Researcher: The target is a DUF7716 domain-containing protein from Pseudomonas: MLMSKINTKESTTIASVIEAVQSGSVNIDDLCVYAEEDVDDISLELICYLDEYPTVSGDIEVFSDFVVSNNLELVYYGQQFKDVVINVLSQKKSASLEEVLSALNYYLENDDFLEVN

The starting antibody Fv, numbered sequentially along its heavy (H:) and light (L:) chains, is: VH: EVQLLESGPELVRLGASVKVSCKASGYTFADDDFYWVKQSHGKSLEWIGYIILVYNFISYNQKFKGKATLTVDKSSSTAFMHLNSLTSEDSAVYYCARSSSTENGIILIDYWGQGTSVTVSS VL: DIVMTQAAPSVPVTPGESVSISCRSSKSLKLGNGRSLLYWFLQRPGQSPQLLIYRVSNRYSGVPDRFSGSGSGTAFTLRISKVEAEDVGVYYCMQLYLVPYTFGGGTKLDVK

Predicted complex (target, then binder):
Amino acid sequence: MLMSKINTKESTTIASVIEAVQSGSVNIDDLCVYAEEDVDDISLELICYLDEYPTVSGDIEVFSDFVVSNNLELVYYGQQFKDVVINVLSQKKSASLEEVLSALNYYLENDDFLEVN
Amino acid sequence: EVQLLESGPELVRLGASVKVSCKASGYTFADDDFYWVKQSHGKSLEWIGYIILVYNFISYNQKFKGKATLTVDKSSSTAFMHLNSLTSEDSAVYYCARSSSTENGIILIDYWGQGTSVTVSS
Amino acid sequence: DIVMTQAAPSVPVTPGESVSISCRSSKSLKLGNGRSLLYWFLQRPGQSPQLLIYRVSNRYSGVPDRFSGSGSGTAFTLRISKVEAEDVGVYYCMQLYLVPYTFGGGTKLDVK
């Protein structure tokens, strides 16, 4: 089953982003995951958006017009998101979305990779 | 009995292309991942990339992006690696290996092809 | 890229002796609550690599129990007790923690 393509600046879910990274249908390295609220943990149902990394102007991070206009919060750097997903794939051929999500949240809390079982 | 059979040795011209095949037999093909590894000088092993069949996902070592292209033909249970624009630095032995699935899903790189020698001549 | 270092390129050994082969990584390979993603392979002369040890200490099917692995984080050891003539070859460590996956430079076991 092919996963649907995820476009930047369009509403999606964490579940869909995980699936797209697993299938390689999105290259998230140069993107970040944004949400309408600052969360301690992400959920599979969390509505999110992919958009560019902020740039630095002087000492200030500058977010895109889309992020600012929609009052979005950065919840995950794309390179880290991809690193977590790929690390899970190097442990276990068929990890569930819940296992990947657990690893993503573990990484946010610990800056480290969760062993999935 | 599980086997990976690679295509035979290749002597190719500078600037040409080569396609190495890796035919799997003796097991159910569906859940395998295929790794490709380059060995220069008999000591150096370099991971080129892999294909995860379940997701149809391909990951490349950045060093080999643009040089190698990995594909799979599921109907023939064969993985392929295409090397383009060959130089003397591409002369090496190229291995395919499978990353099979255990009962717990643990990744193994447990079966290896016999290796394909590629020699690039000027 | 994670650099895998096997400091000894060659180790001479007499049959019946024990030997240890070291591998170090430039980054911790440890999963936060679990095992390190470190593998060991043997390449006998003229042959393909073959899996010996996965996830630090698990022997692959058919590997004799004289082979054992240990370590965690950044430092790993493959021990071969009572070395036999058939153990000759080059031993490689490999990390599966982050892409690109990388191998150590190999340690040749020279059985005299």

Modeller: Every structure and shift in binding here is computed, not measured.

Researcher: Take H:G105K+L:Y97N. H:Gly105 makes a backbone-to-backbone hydrogen bond with target Lys93, while L:Tyr97 bonds through its backbone to Asn87 and packs against Phe113. Would predicted binding be unaffected?

Modeller: No, it drops sharply, and the parent stays. No reliable binding arrangement emerges. A lysine beside Lys93 might be repelled, and asparagine offers Phe113 no ring, but either change could be responsible.

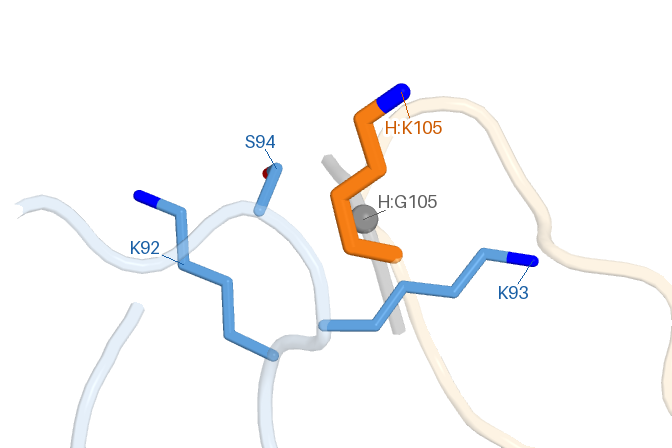
H:G105K near Lys92, Lys93 and Ser94, with the old side chain gray, the new one orange and target residues blue. Only one of the repeated predictions is pictured each time, with dashes for its possible hydrogen bonds; the text follows the consensus of the predictions, so the two can differ.

Researcher: In L:R35S+L:L98K, the arginine's backbone bonds to Glu115, and the leucine lies against Asp83 and Phe113. Where does this candidate stand?

Modeller: Ahead in predicted binding, so it becomes the parent. L:Ser35 keeps the backbone bond, and L:Lys98 forms a salt bridge with Asp83. Pairing that acid with a positive charge plausibly helps, though the serine may contribute.

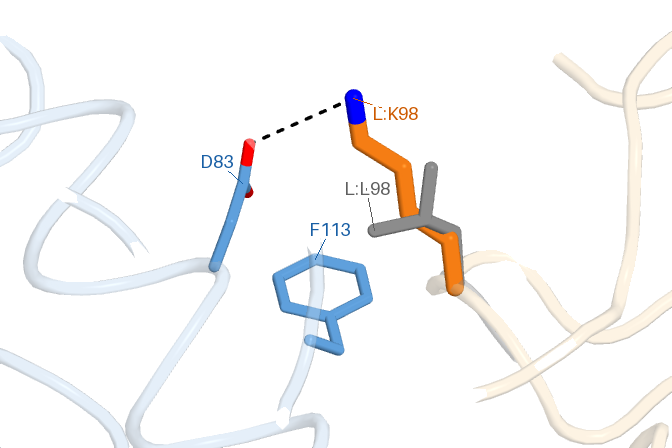
L:L98K with target Asp83 and Phe113.

Researcher: Consider H:F57Y+H:R98K+H:S101L. H:Phe57 contacts Gln22, Ile86 and Leu89, H:Arg98 sits near the like-charged Lys93, and H:Ser101 touches that lysine. Does this reduce binding?

Modeller: Yes, in the prediction, so the parent stays. H:Tyr57 trades Leu89 for Ser23 and Gly24, H:Lys98 has no lasting contact, and H:Leu101 still touches Lys93. Losing hydrophobic contact with Leu89 may matter, despite a salt bridge gained between H:Asp33 and Lys93.

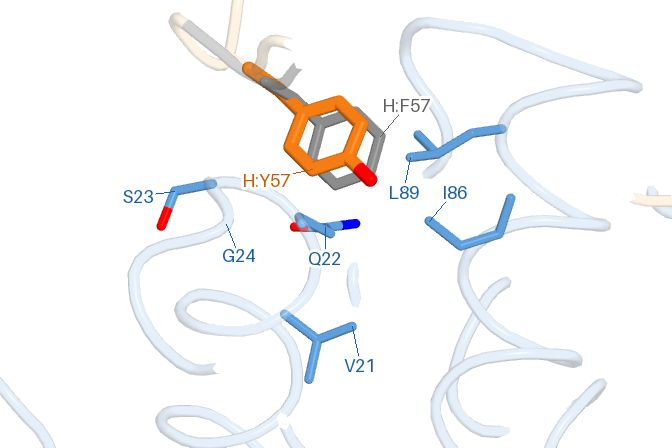
H:F57Y with target Gln22, Ser23, Gly24, Ile86 and Leu89.

Researcher: H:G105N+L:N33G replaces the glycine bonded to Lys93 and an asparagine that grazes Tyr106 and Glu115. Would that count as affinity maturation?

Modeller: Yes, predicted affinity rises, and both changes carry forward. H:Asn105 keeps the backbone bond, packs against Lys92 and hydrogen-bonds to Ser94, while L:Gly33 only brushes Glu115. H:Tyr55 also gains Ser94 and a bond to Ala95's backbone. A fuller grip on this polar loop may explain the gain.

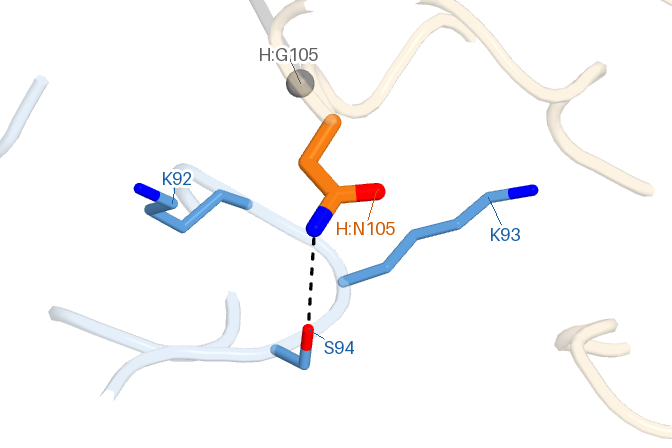
H:G105N with target Lys92, Lys93 and Ser94.

Researcher: Now H:Y55F+H:F57D. Besides its Ala95 bond, H:Tyr55 contacts Gln22, Leu89 and Ser94. H:Phe57 covers Gln22, Gly24, Ile86 and Leu89. Is binding expected to be unaffected?

Modeller: No, it is expected to fall, and we keep the parent. Lacking the hydroxyl, H:Phe55 loses the Ala95 bond, along with Ser94. H:Asp57 retains only Gln22, probably because a small acid suits the hydrophobic Ile86 and Leu89 poorly.

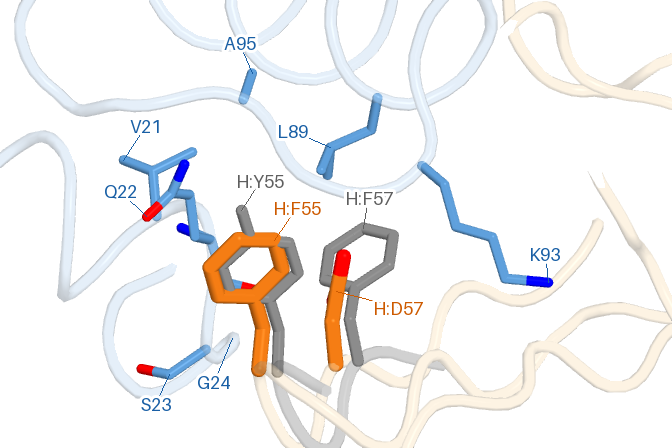
H:Y55F+H:F57D with target Gln22, Leu89 and Ala95.

Researcher: For H:I52V+L:K30R, the isoleucine rests on Leu89 and the lysine hardly reaches Asp112. How does it compare with the parent?

Modeller: About level in predicted binding, so neither change is kept. H:Val52 leaves Leu89 and skims Lys93, L:Arg30 stays marginal, and L:Tyr97 gains a bond to Asp112. These conservative swaps may be tolerated, or their effects may cancel.

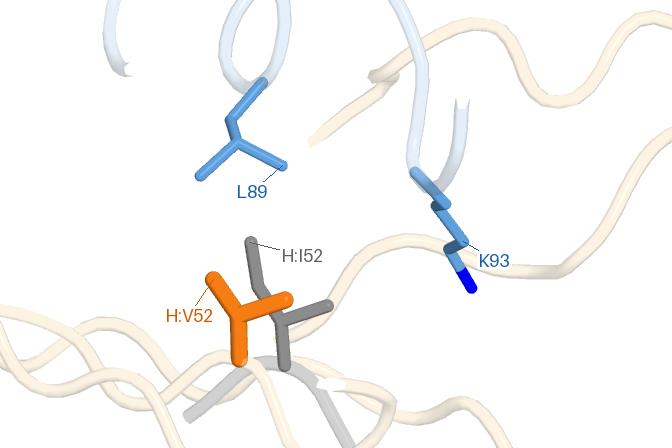
H:I52V with target Leu89 and Lys93.

Researcher: H:V54E+L:V99A alters a valine grazing Ser94 and another packed against Ile86, respectively. Does it weaken binding?

Modeller: Yes, modelled binding weakens, and the parent stands. H:Glu54 only brushes Lys93 and Ser94, L:Ala99 scarcely reaches Ile86, and H:Tyr55 loses Ser94. An acid without a salt bridge could be costly, as could the looser packing.

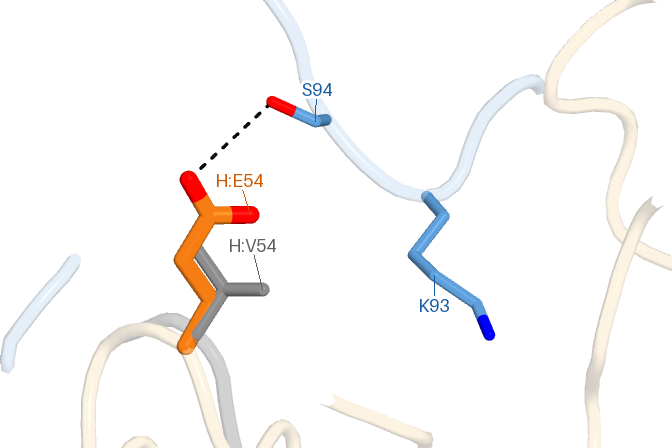
H:V54E with target Lys93 and Ser94.

Researcher: What about L:G32P+L:S35N+L:V99I? L:Gly32 bonds backbone to backbone with Phe113, L:Ser35 bonds to Glu115 through backbone and side chain, and L:Val99 contacts Ile86. Would this mature affinity?

Modeller: No, predicted affinity erodes badly, so the parent remains. L:Pro32 packs against Tyr106, Phe113 and Leu114 but loses the backbone bond, possibly because proline has no amide hydrogen to donate. L:Asn35 keeps only the side-chain bond to Glu115, and L:Ile99 still meets Ile86. The added packing seems not to compensate.

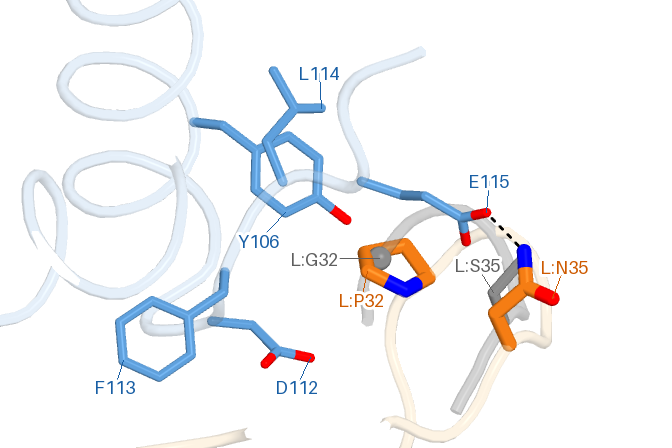
L:G32P+L:S35N with target Tyr106, Phe113, Leu114 and Glu115.

Researcher: H:Y55I+H:I107Y replaces the tyrosine bonded to Ala95 and an isoleucine that lies along Ser90 to Lys93, sharing a backbone bond with Gln91. Would binding stay the same?

Modeller: No, the predicted drop is large, and the parent is retained. H:Ile55 keeps Gln22 and Leu89 but loses Ser94 and Ala95. H:Tyr107 bonds to Leu89's backbone and gives up Gln91, while H:Asn105 loses its backbone bond with Lys93. The bulky ring may displace the binder's loop, though the lost tyrosine could matter as much.

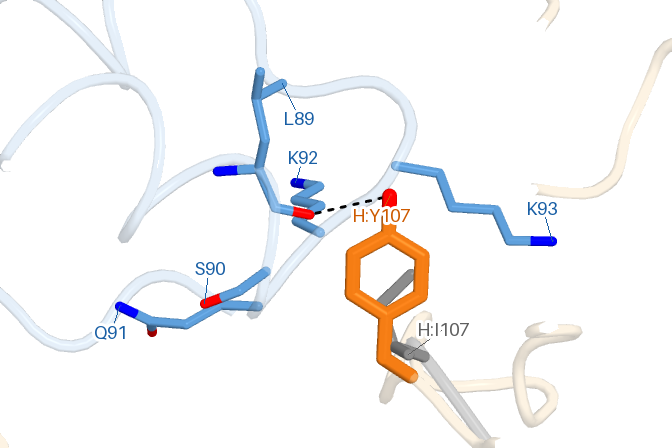
H:I107Y with target Leu89, Ser90, Gln91, Lys92 and Lys93.

Researcher: In H:Y50L+H:S99N, the tyrosine lightly touches Ile86 and Leu89, and the serine's backbone bonds to Lys93. Where does this one land?

Modeller: Roughly level in the prediction, so the parent is unchanged. H:Leu50 has no persistent contact, and H:Asn99 packs against Lys93 without the bond. H:Asn105 gains packing and another bond to Lys93, which may offset the loss.

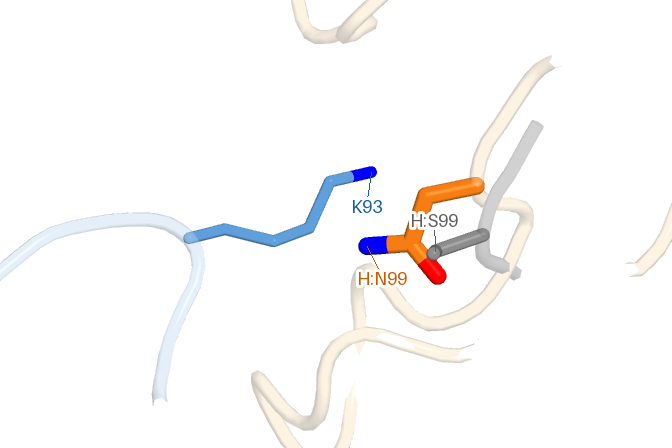
H:S99N with target Lys93.

Researcher: Take H:N105T+L:G32K+L:L37F. H:Asn105 engages Lys92, Lys93 and Ser94, L:Gly32 bonds with Phe113, and L:Leu37 rests against Gln91. Is binding reduced?

Modeller: Yes, severely in the prediction, and the parent stays. The complex has no dependable arrangement, so contacts cannot explain it. Branching at H:105 or bulk at L:32 or L:37 might crowd the interface.

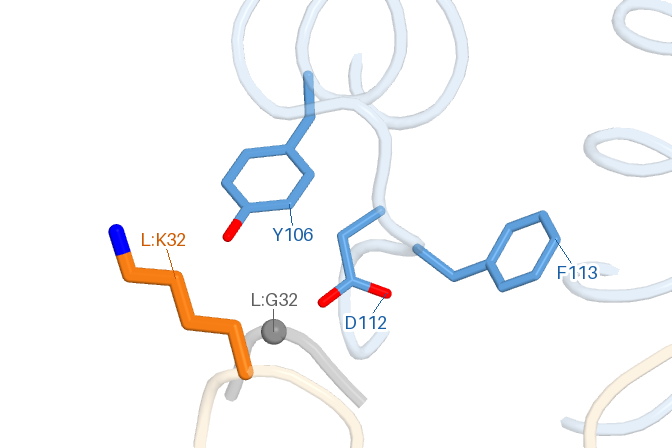
L:G32K near target Tyr106, Asp112 and Phe113.

Researcher: With H:I106E+H:L108G+L:S35K, H:Ile106 grazes Gln91, H:Leu108 has no regular target contact, and L:Ser35 bonds to Glu115. Is this affinity-maturing?

Modeller: No, computed affinity falls steeply, so we keep the parent. L:Lys35 gains a salt bridge with Glu115, but neither H:Glu106 nor H:Gly108 holds the target. H:Ser99 and H:Asn105 lose their backbone bonds to Lys93, although H:Asp33 and H:Tyr55 engage it. The heavy-chain changes may unsettle their own loop.

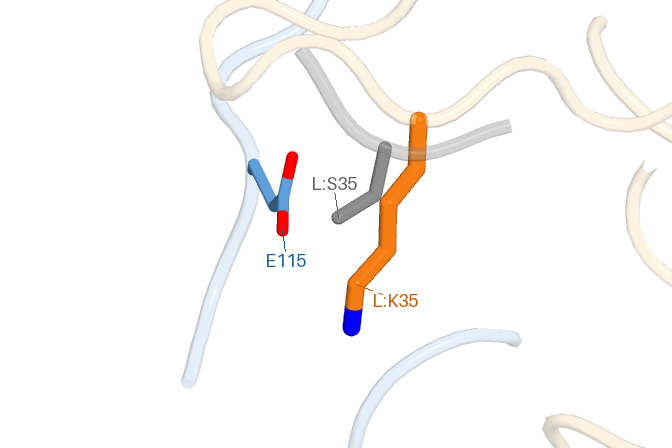
L:S35K with target Glu115.

Researcher: In H:I52V+L:V99A+L:Y101F, the old residues contact Leu89, Ile86 and Ser90, respectively. Would binding be unaffected?

Modeller: No, it is predicted to rise, making this the parent. H:Val52 keeps Leu89, and L:Ala99 and L:Phe101 both pack against Ile86. H:Phe57 adds Val21 and Lys82, and L:Gly33's backbone bonds to Glu115. The valine and alanine brought no gain in their earlier combinations, so the phenylalanine, or the three together, may fit this hydrophobic helix face better.

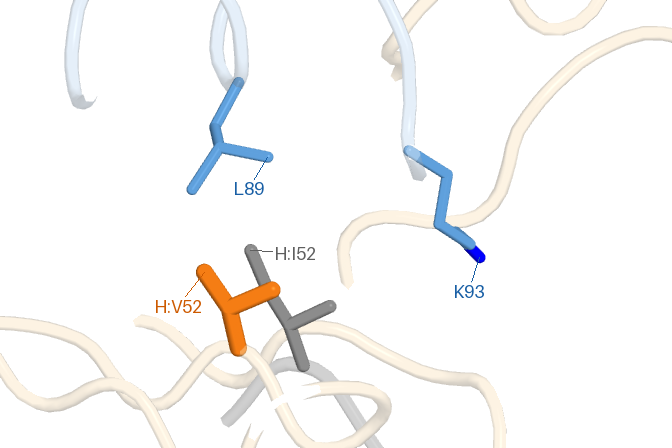
H:I52V with target Leu89 and Lys93.

Researcher: Consider H:Y55M+L:K30N+L:L37T. H:Tyr55 holds Gln22, Leu89, Ser94 and Ala95. L:Lys30 skims Asp112, and L:Leu37 skims Asn87, Ser90 and Gln91. Where does it stand against the parent?

Modeller: Far behind in predicted binding, so it is dropped. H:Met55 loses Leu89 and the Ala95 bond, while L:Asn30 and L:Thr37 make only faint contact. H:Asp32's salt bridge with Lys93 and L:Arg55's bond to Gln91 also disappear. Every replacement of H:Tyr55 loses the Ala95 bond, suggesting its hydroxyl matters, though none comes alone.

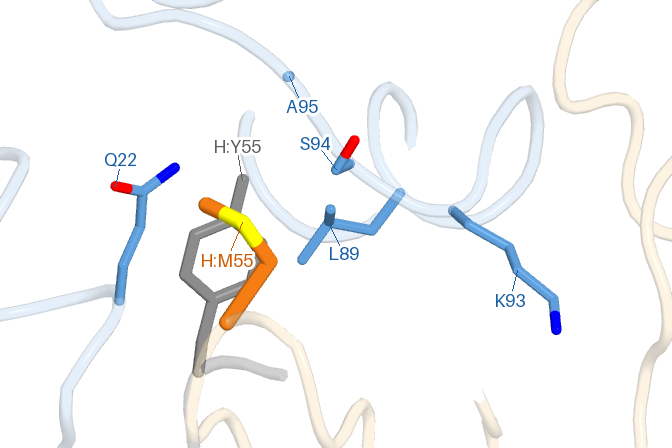
H:Y55M with target Gln22, Leu89, Ser94 and Ala95.

Researcher: Which design is best overall?

Modeller: The one carrying H:I52V+H:G105N+L:N33G+L:R35S+L:L98K+L:V99A+L:Y101F. It is predicted to bind far better than the start, with a confidently modelled interface: VH: EVQLLESGPELVRLGASVKVSCKASGYTFADDDFYWVKQSHGKSLEWIGYIVLVYNFISYNQKFKGKATLTVDKSSSTAFMHLNSLTSEDSAVYYCARSSSTENNIILIDYWGQGTSVTVSS VL: DIVMTQAAPSVPVTPGESVSISCRSSKSLKLGGGSSLLYWFLQRPGQSPQLLIYRVSNRYSGVPDRFSGSGSGTAFTLRISKVEAEDVGVYYCMQLYKAPFTFGGGTKLDVK

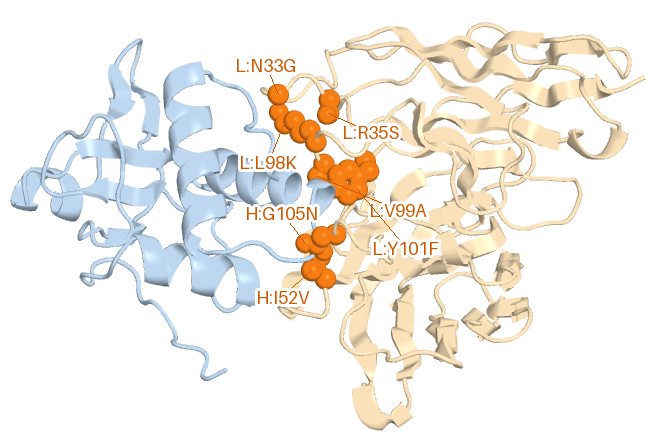
The whole final complex, target pale blue and binder pale orange, with changed side chains as orange spheres.

Researcher: What does this target want from a binder?

Modeller: The predictions favor hydrophobic cover for helical Ile86 and Leu89, from H:Val52, H:Phe57, L:Ala99 and L:Phe101, with L:Lys98 pairing with Asp83. Around Ser90 to Ala95, they favor isoleucine at H:107, asparagine at H:105, tyrosine at H:55, and an acid and backbone bonds for Lys93. Near Phe113 and Glu115, they favor small residues whose backbones can bond, namely glycines at L:32 to L:34 and serine at L:35, alongside L:Tyr97's ring.

They argue against replacing H:Tyr55 or L:Gly32, adding polarity at H:57, enlarging H:107, or sacrificing backbone bonds for extra packing or a salt bridge. Since every candidate combines changes, each single-position preference remains an inference.